Designing a minibinder against a Pseudovibrio acetyltransferase

The chemical problem at this site was how to cover a surface on which acidic side chains lie among nonpolar ones. Burying the nonpolar groups is generally favorable, but a buried carboxylate gives up water and needs something in return. The target was a GCN5-related N-acetyltransferase from Pseudovibrio, possibly a single domain of it, and the binder was a helical protein of 87 residues. No experiment lies behind what follows: the structures and every effect on binding were computed.

Target sequence: MNIIAAMPQHLSEMNEVILSAKRHWGYSEEMMSAWLPDLLVDENILASRHFWVLEEKGSVAGVFSIYVEDDLSCELEDFWVSPELMGQGAGRLMFAFIQNWLREQKLPELTIVSDPNAKGFYEHMGAEEVGSKPSLPVGRTLPVMRFTLEDL

Starting binder: SALANQFRPPRRRDKLIRRLKHLLGLVEKGEEEDALVALLYIAEMEPEMREFVAEFIAAGLSGLDELRRLIRELEEIAEADARAAAQ

The predicted pose of the binder on its target:
């Protein structure tokens, strides 16, 4: 497994990973349709964030991105692992890369708006819930998590 | 318009543009169930859009011109911001 900066030729495979990872949780087709404009990555979105892919055997198997708002604040916008690689340490590898990147950039905190199904993963990585945001269906909420670098 | 001006922050505005264009495509294709869910998602994520969503549901196809106009207004704001940033 290898992590590299995402480039425009990766977009098709990135979007396949994003959609398959989101579908893995069993969401309805109507919900998937409503989320498409928030989930899919195009060249403008690729350029607006720091994007990486995890490559496995020459294929994209993971996608993650960070949006930096100012000197001290940033948000994890994407964090997706292909269902085929789930449970094999890919998420830990990607999160370790993120921690090192934050240290190099001198960014002490990372905000994460999590799918409820991913909350346990981020808690295990050391993030804590600090709020929530609404989602669909009505009444569903997304945990807002905060990760803080220990030695910054 | 007043509604478009509530979405001047770039990230929030750009997300709304993408959601509205997706909705427009669904309506033009006759995907009524998907369009309804997309409308409800917009209203849930952006409370300021709730009146527009309610009016659009009530108007049906006769509301398409207002939807296209809102998208155009938001895109004009985005284009103006991009020009200012490139100076």
């Amino acid at each position: 497994m290898n992590i590299i900066a995402a480039m425009p030729q990766h977009l098709s495979e990135m979007n396949e990973v994003i959609l398959s990872a989101k579908r893995h949780w069993g969401y309805s087709e109507e919900m998937m349709s409503a989320w498409l404009p928030d989930l899919l990555v195009d060249e403008n979105i690729l350029a607006s964030r720091h994007f990486w892919v995890l490559e496995e055997k020459g294929s994209v198997a993971g996608v993650f991105s960070i949006y930096v708002e100012d000197d001290l604040s940033c948000e994890l916008e994407d964090f997706w692992v292909s269902p085929e690689l789930m449970g094999q340490g890919a998420g830990r590898l990607m999160f370790a890369f993120i921690q090192n990147w934050l240290r190099e950039q001198k960014l002490p905190e990372l905000t994460i708006v999590s799918d409820p199904n991913a909350k346990g993963f981020y808690e295990h990585m050391g993030a804590e819930e600090v709020g929530s945001k609404p989602s669909l269906p009505v009444g569903r909420t997304l945990p807002v998590m905060r990760f803080t670098l220990e030695d910054l | 318009s007043a509604l478009a001006n509530q979405f001047r922050p770039p990230r929030r505005r750009d997300k709304l543009i993408r959601r509205l264009k997706h909705l427009l495509g669904l309506v033009e294709k006759g995907e009524e169930e998907d369009a309804l869910v997309a409308l409800l998602y917009i209203a849930e994520m952006e409370p300021e859009m709730r009146e527009f969503v309610a009016e659009f549901i009530a108007a049906g196809l006769s509301g398409l011109d207002e939807l296209r106009r809102l998208i155009r207004e938001l895109e004009e704001i985005a284009e103006a911001d991009a020009r200012a940033a490139a100076q």

The site comprised a helical stretch of the target from Glu29 to Asp38, nearby Ile45, strands bearing Tyr67, Glu75 and Glu77, and a segment from Pro134 to Val138. The binder met it with its second and third helices. Each mutant was compared with the baseline, meaning the best design up to that point.

Mutating tyrosine 41 to valine gave a large loss of predicted affinity. From the binder's third helix, the tyrosine had rested against the target's Ala34, Trp35, Asp38 and Leu136 and formed a hydrogen bond with Asp38. Valine has neither the reach nor the hydroxyl for that job, which may be why the mutant could not be placed reliably on the target.

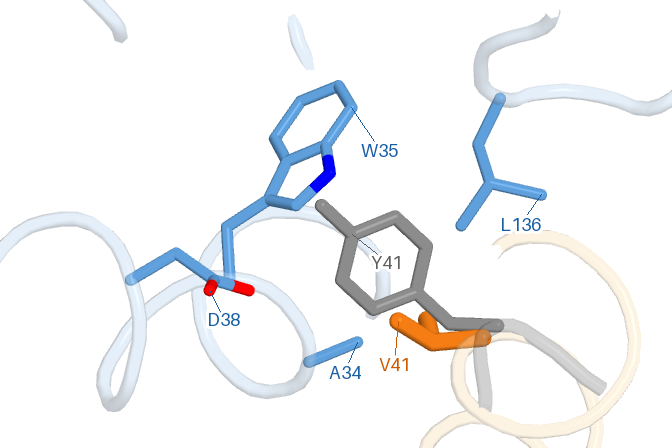
Tyrosine 41 to valine beside the target's Ala34, Trp35, Asp38 and Leu136, with the old side chain in gray, the new one in orange and target residues in blue. Only one of the repeated predictions is pictured each time, with dashes for its possible hydrogen bonds; the discussion ignores those that don't recur across predictions.

With arginine 19 changed to glutamine, the modelled association deteriorated sharply. This arginine, on the second helix, had lain against the target's Pro37 and formed a salt bridge with Asp38. Glutamine can donate hydrogen bonds but is shorter and neutral, so the ion pair was the likely casualty. No dependable complex emerged.

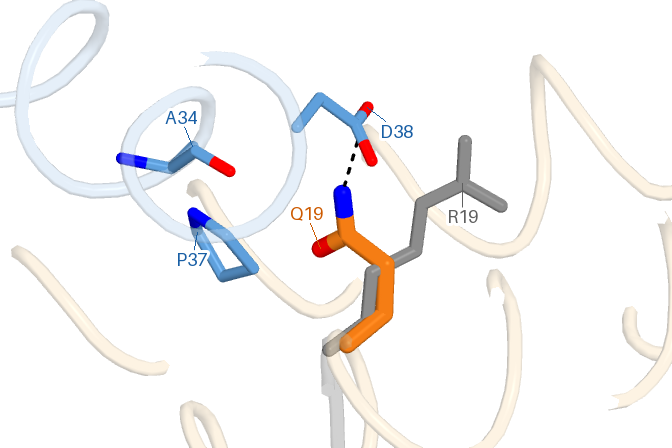
Arginine 19 to glutamine, with the target's Ala34, Pro37 and Asp38.

Arginine 11 to glutamate was predicted to be a strongly affinity-reducing change. Farther along the same helix, Arg11 had leaned on the target's Tyr67 and paired with both Glu75 and Glu77. Reversing the charge would bring a third carboxylate to that acidic pair, presumably turning attraction into repulsion, although the mutant's position was too uncertain to show it.

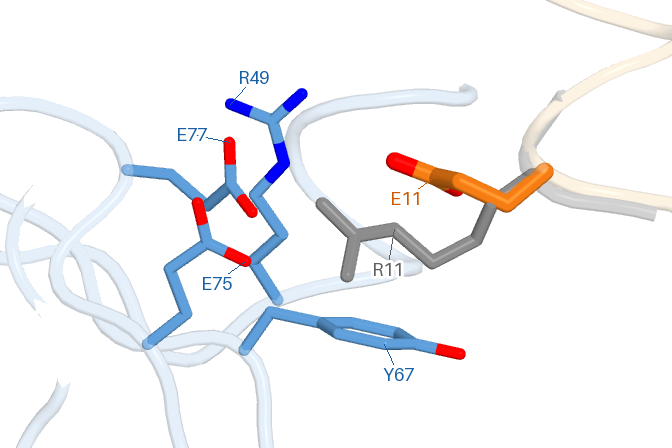
Arginine 11 to glutamate, with the target's Arg49, Tyr67, Glu75 and Glu77.

In the models, the histidine 22 to phenylalanine mutant bound far less favorably than the baseline. The histidine, also on the second helix, had hydrogen-bonded to both the side chain and the backbone of the target's Ser33 while touching Leu36 and Pro37. Phenylalanine keeps a flat ring but lacks the nitrogens, so I suspect the missing hydrogen bonds. Again there was no trustworthy structure to inspect.

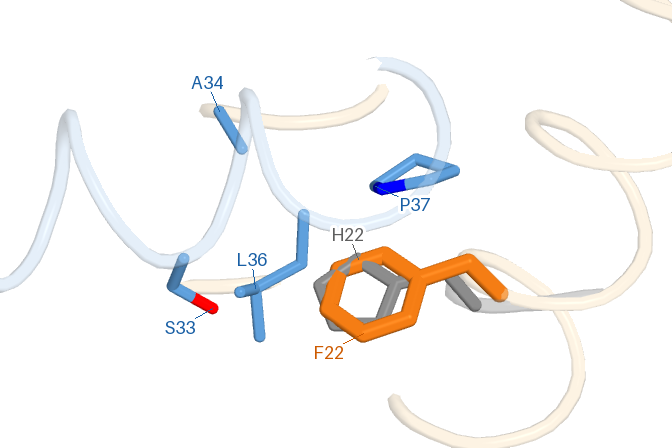
Histidine 22 to phenylalanine, with the target's Ser33, Ala34, Leu36 and Pro37.

The arginine 18 to serine mutant was computed to engage the target much more weakly than the baseline did. Arg18, on the second helix, had reached the backbone of the target's Pro37 with a hydrogen bond and lain against Ile45, despite the nearby positive charge of the target's Arg49. Serine removed that like-charge pairing but was probably too short for either contact, and no convincing binding mode was found.

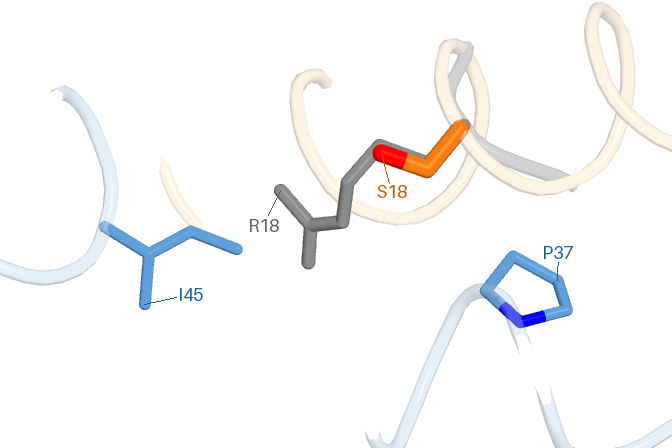
Arginine 18 to serine, with the target's Pro37 and Ile45.

Arginine 19 to isoleucine brought a steep fall in predicted affinity. Isoleucine might in principle have covered the target's Pro37, as the arginine did, but it had nothing to offer Asp38. Like glutamine, it left the complex poorly defined, suggesting that neither a neutral polar group nor hydrocarbon could stand in for the salt bridge. The starting design was still the baseline.

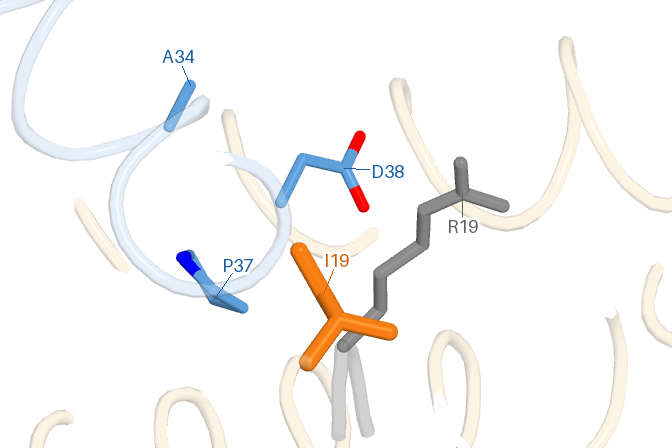
Arginine 19 to isoleucine, with the target's Ala34, Pro37 and Asp38.

With aspartate 34 changed to tyrosine, the computed association improved greatly. The aspartate, on the binder's third helix, had held its negative charge close to the target's Glu30. Tyrosine instead lay across the target's Glu29, Glu30 and Ser33, while the binder's Val37 picked up Met31 and its Glu44 picked up Ser135. The mutation plausibly did two things at once, relieving repulsion and adding a broad contact surface. This mutant became the baseline.

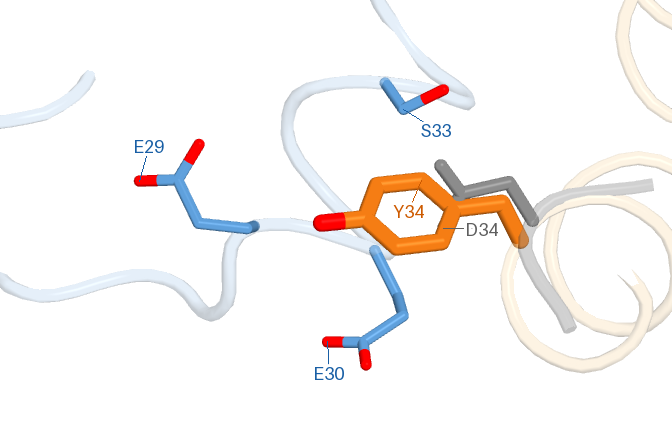
Aspartate 34 to tyrosine, with the target's Glu29, Glu30 and Ser33.

Valine 37 to phenylalanine was roughly affinity-neutral in the prediction. One helical turn from the binder's Tyr34, the valine touched the target's Glu30 and Met31, and phenylalanine touched the same pair. The position evidently had room for a ring, but the extra bulk found no new partner. Valine was retained.

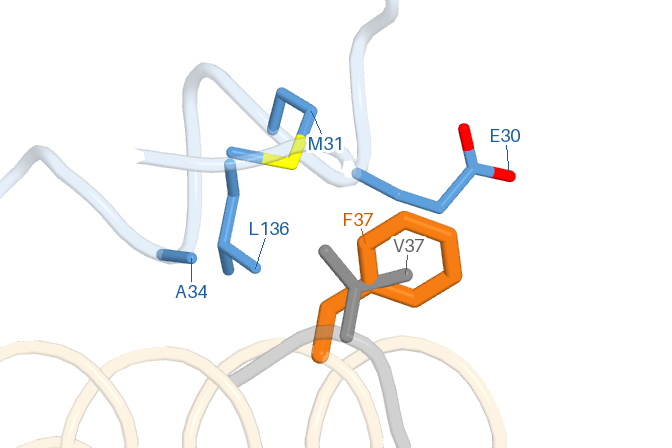
Valine 37 to phenylalanine, with the target's Glu30, Met31, Ala34 and Leu136.

The leucine 40 to aspartate mutant bound more favorably than the baseline in the models. This third-helix position only grazed the target's Leu136, both before and after. The visible difference lay a turn away, where the binder's Glu44 exchanged a contact with Ser135 for one with Val138. These contacts do not really explain the gain. Asp40 joined Tyr34 in the baseline.

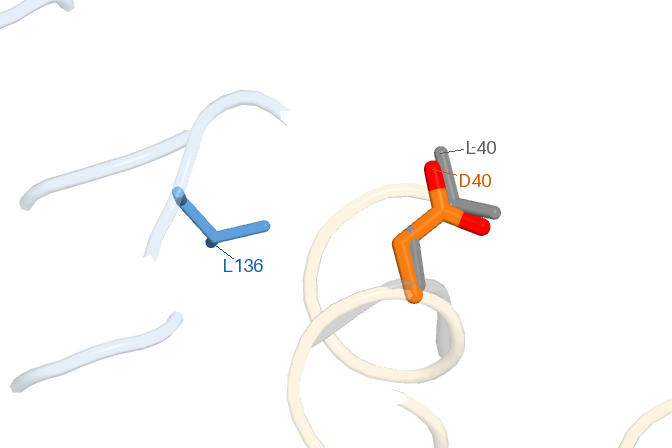
Leucine 40 to aspartate, with the target's Leu136.

The tyrosine 34 to leucine mutant was predicted to engage the target less strongly than the baseline did. Leucine kept the contacts with the target's Glu30 and Ser33 but no longer reached Glu29. The binder's Val37 also lost Met31, and its Glu44 lost Val138. Since leucine is uncharged too, tyrosine seemed to contribute something beyond removing the original carboxylate.

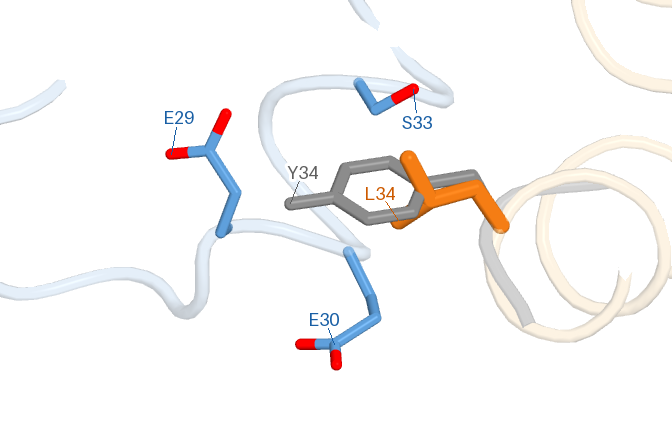
Tyrosine 34 to leucine, with the target's Glu29, Glu30 and Ser33.

Arginine 18 to phenylalanine produced a large drop in predicted affinity. The ring settled against the target's Pro37, but the hydrogen bond to that residue's backbone and the contact with Ile45 both disappeared, as did the contact of the binder's Glu44 with Val138. Taken with the serine mutant, this suggested that the position needed length and a hydrogen-bond donor together.

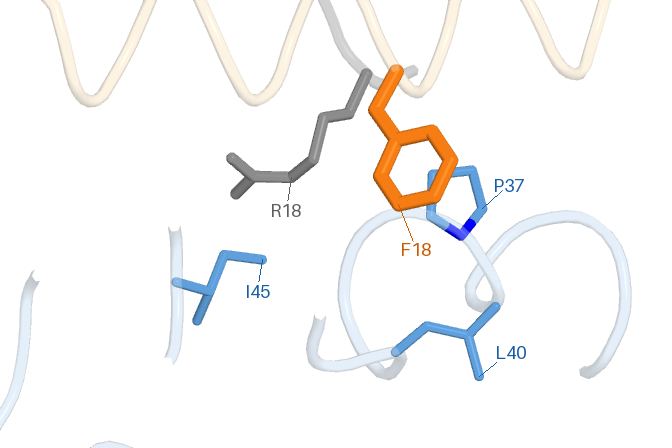
Arginine 18 to phenylalanine, with the target's Pro37, Leu40 and Ile45.

With tyrosine 41 changed to alanine, the modelled association weakened severely. The methyl group still met the target's Leu136, but Ala34, Trp35 and Asp38 were left behind, along with the hydrogen bond. A regained contact between the binder's His22 and the target's Ser33 did not make up the difference. As with valine, a small side chain apparently could not span this patch.

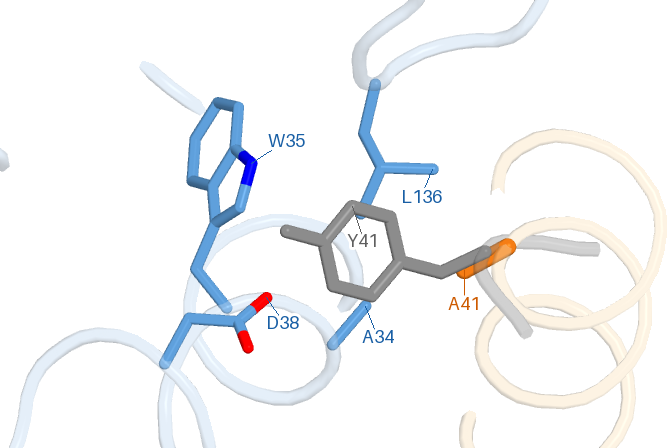
Tyrosine 41 to alanine, with the target's Ala34, Trp35, Asp38 and Leu136.

Glutamate 44 to phenylalanine was an essentially neutral change for computed affinity. The glutamate, on the third helix, had touched the target's Val138, whereas the ring lay along Pro134, Ser135 and Leu136. Elsewhere the binder's Glu33 came against the target's Glu30, and Tyr41 reached Met31. The wider contact brought no clear benefit, perhaps partly because two acids were now touching, and the baseline kept its glutamate.

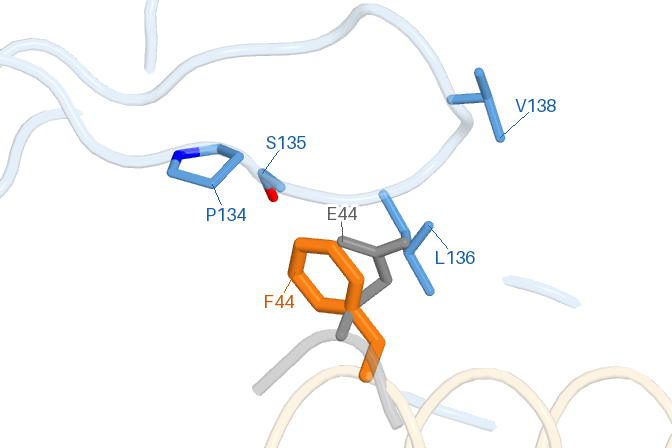
Glutamate 44 to phenylalanine, with the target's Pro134, Ser135, Leu136 and Val138.

The arginine 19 to serine mutant was modelled as binding much less favorably than the baseline. Serine scarcely reached the target's Pro37 and Asp38, so the salt bridge was gone, and the binder's Glu44 slipped off Val138. Glutamine, isoleucine and serine differ widely, but all lack arginine's length and charge, which is the simplest reading of their shared result.

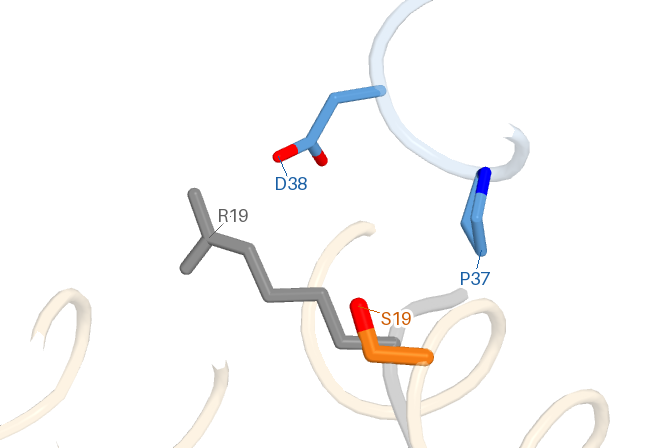
Arginine 19 to serine, with the target's Pro37 and Asp38.

The tyrosine 34 to histidine mutant held the target less strongly than the baseline did, according to the prediction. Like leucine, histidine touched the target's Glu30 and Ser33 but fell short of Glu29. An aliphatic side chain and a smaller polar ring thus gave up the same contact, pointing to tyrosine's reach as the useful property.

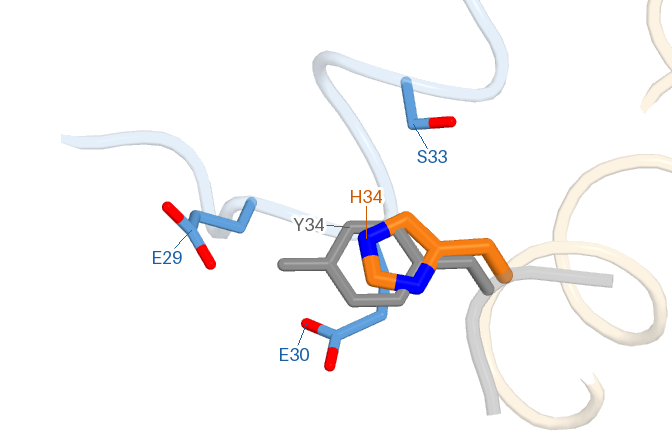
Tyrosine 34 to histidine, with the target's Glu29, Glu30 and Ser33.

Tyrosine 41 to lysine caused a large loss of predicted affinity. Lysine preserved contacts with the target's Ala34, Trp35 and Leu136 and replaced the hydrogen bond to Asp38 with a salt bridge. The binder's His22 gained contact with Ser33, while its Glu44 lost Val138. Those changes hardly account for so large a loss. My inference is that a thin, flexible chain filled the space less well than a rigid ring, and that its charge was costly to bury.

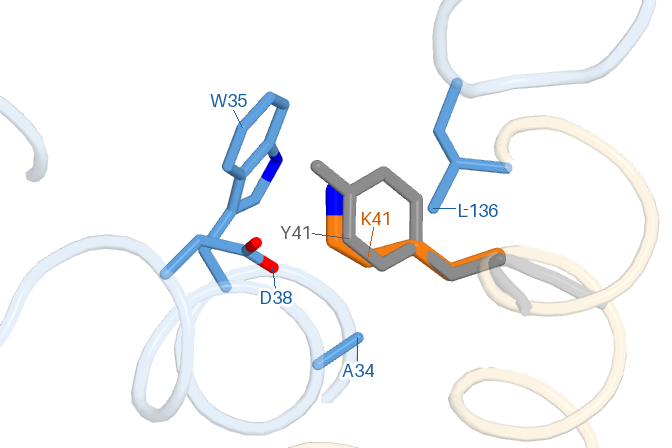
Tyrosine 41 to lysine, with the target's Ala34, Trp35, Asp38 and Leu136.

With glutamate 44 changed to isoleucine, the predicted association improved. Isoleucine left the target's Val138 and sat against Pro134 and Ser135, and the binder's Val37 gained a contact with Leu136. Nonpolar character alone could not be the explanation, because phenylalanine had brought no gain here. The compact, branched shape may have seated the helix better against this segment. Ile44 was carried into the baseline.

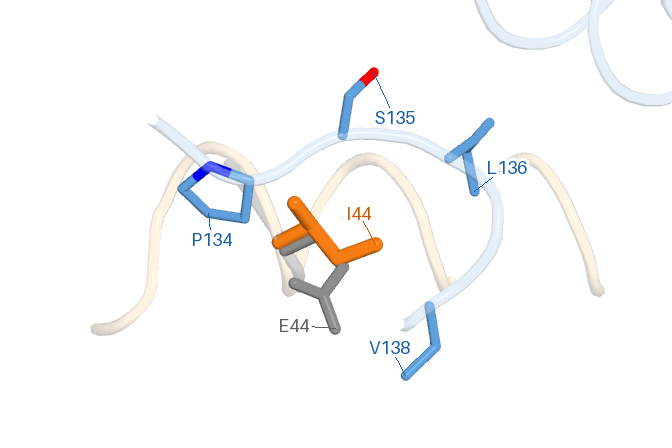
Glutamate 44 to isoleucine, with the target's Pro134, Ser135, Leu136 and Val138.

Histidine 22 to isoleucine was computed to reduce affinity sharply. The histidine had kept its hydrogen bonds to the target's Ser33 and its contacts with Leu36 and Pro37, whereas the mutant yielded no credible complex. Isoleucine and phenylalanine differ in shape, but neither side chain can hydrogen-bond, which strengthened the case that this polar contact mattered. Histidine stayed.

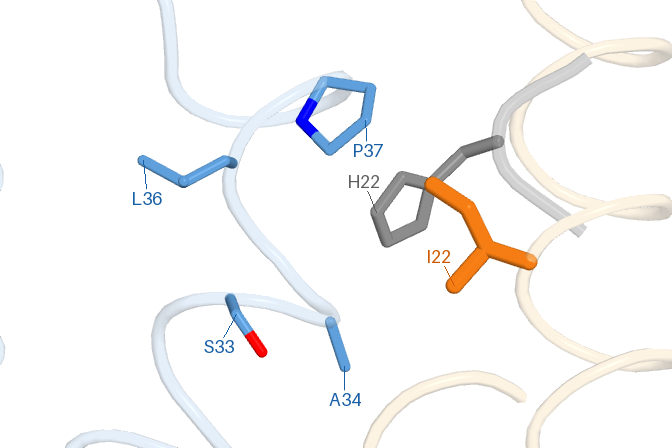
Histidine 22 to isoleucine, with the target's Ser33, Ala34, Leu36 and Pro37.

The best design overall carried three mutations: aspartate 34 to tyrosine, leucine 40 to aspartate and glutamate 44 to isoleucine. It was predicted to bind far better than the starting design, with a confidently modelled interface.

Final binder: SALANQFRPPRRRDKLIRRLKHLLGLVEKGEEEYALVALDYIAIMEPEMREFVAEFIAAGLSGLDELRRLIRELEEIAEADARAAAQ

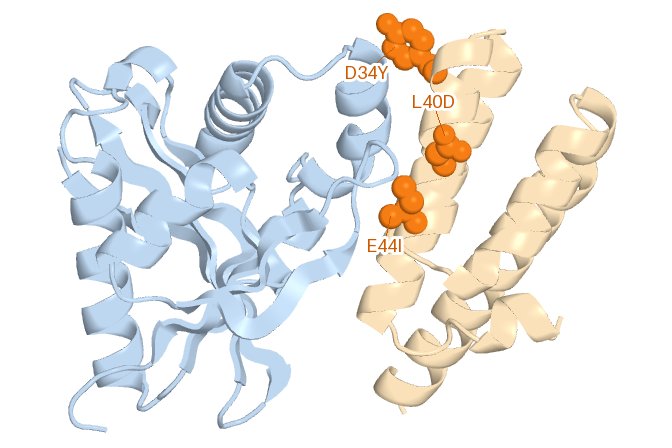
The whole final complex, with the target in pale blue, the binder in pale orange and the side chains that differ from the start as orange spheres.

On the binder's second helix, the predictions favored long or polar side chains with specific partners on the target. Arg11 lay on Tyr67 and paired with Glu77, though it no longer paired with Glu75 in the final model. Arg18 spanned the Pro37 backbone and Ile45, Arg19 paired with Asp38, and His22 hydrogen-bonded to Ser33. Every replacement tried at these positions was heavily penalized.

On the third helix, the predictions favored tyrosine at 41, to cover the target's Ala34, Trp35 and Leu136 while hydrogen-bonding to Asp38, and tyrosine at 34, to extend across Glu29, Glu30 and Ser33. They preferred a compact hydrophobic residue at 44, accepted valine or phenylalanine at 37, and preferred aspartate to leucine at 40 for no evident reason. They argued against acids at 11 and 34, where the target's glutamates lie close, against trading the second helix's hydrogen bonds and salt bridges for hydrocarbon, and against replacing Tyr41 with a small or flexible side chain, even one that offers a salt bridge.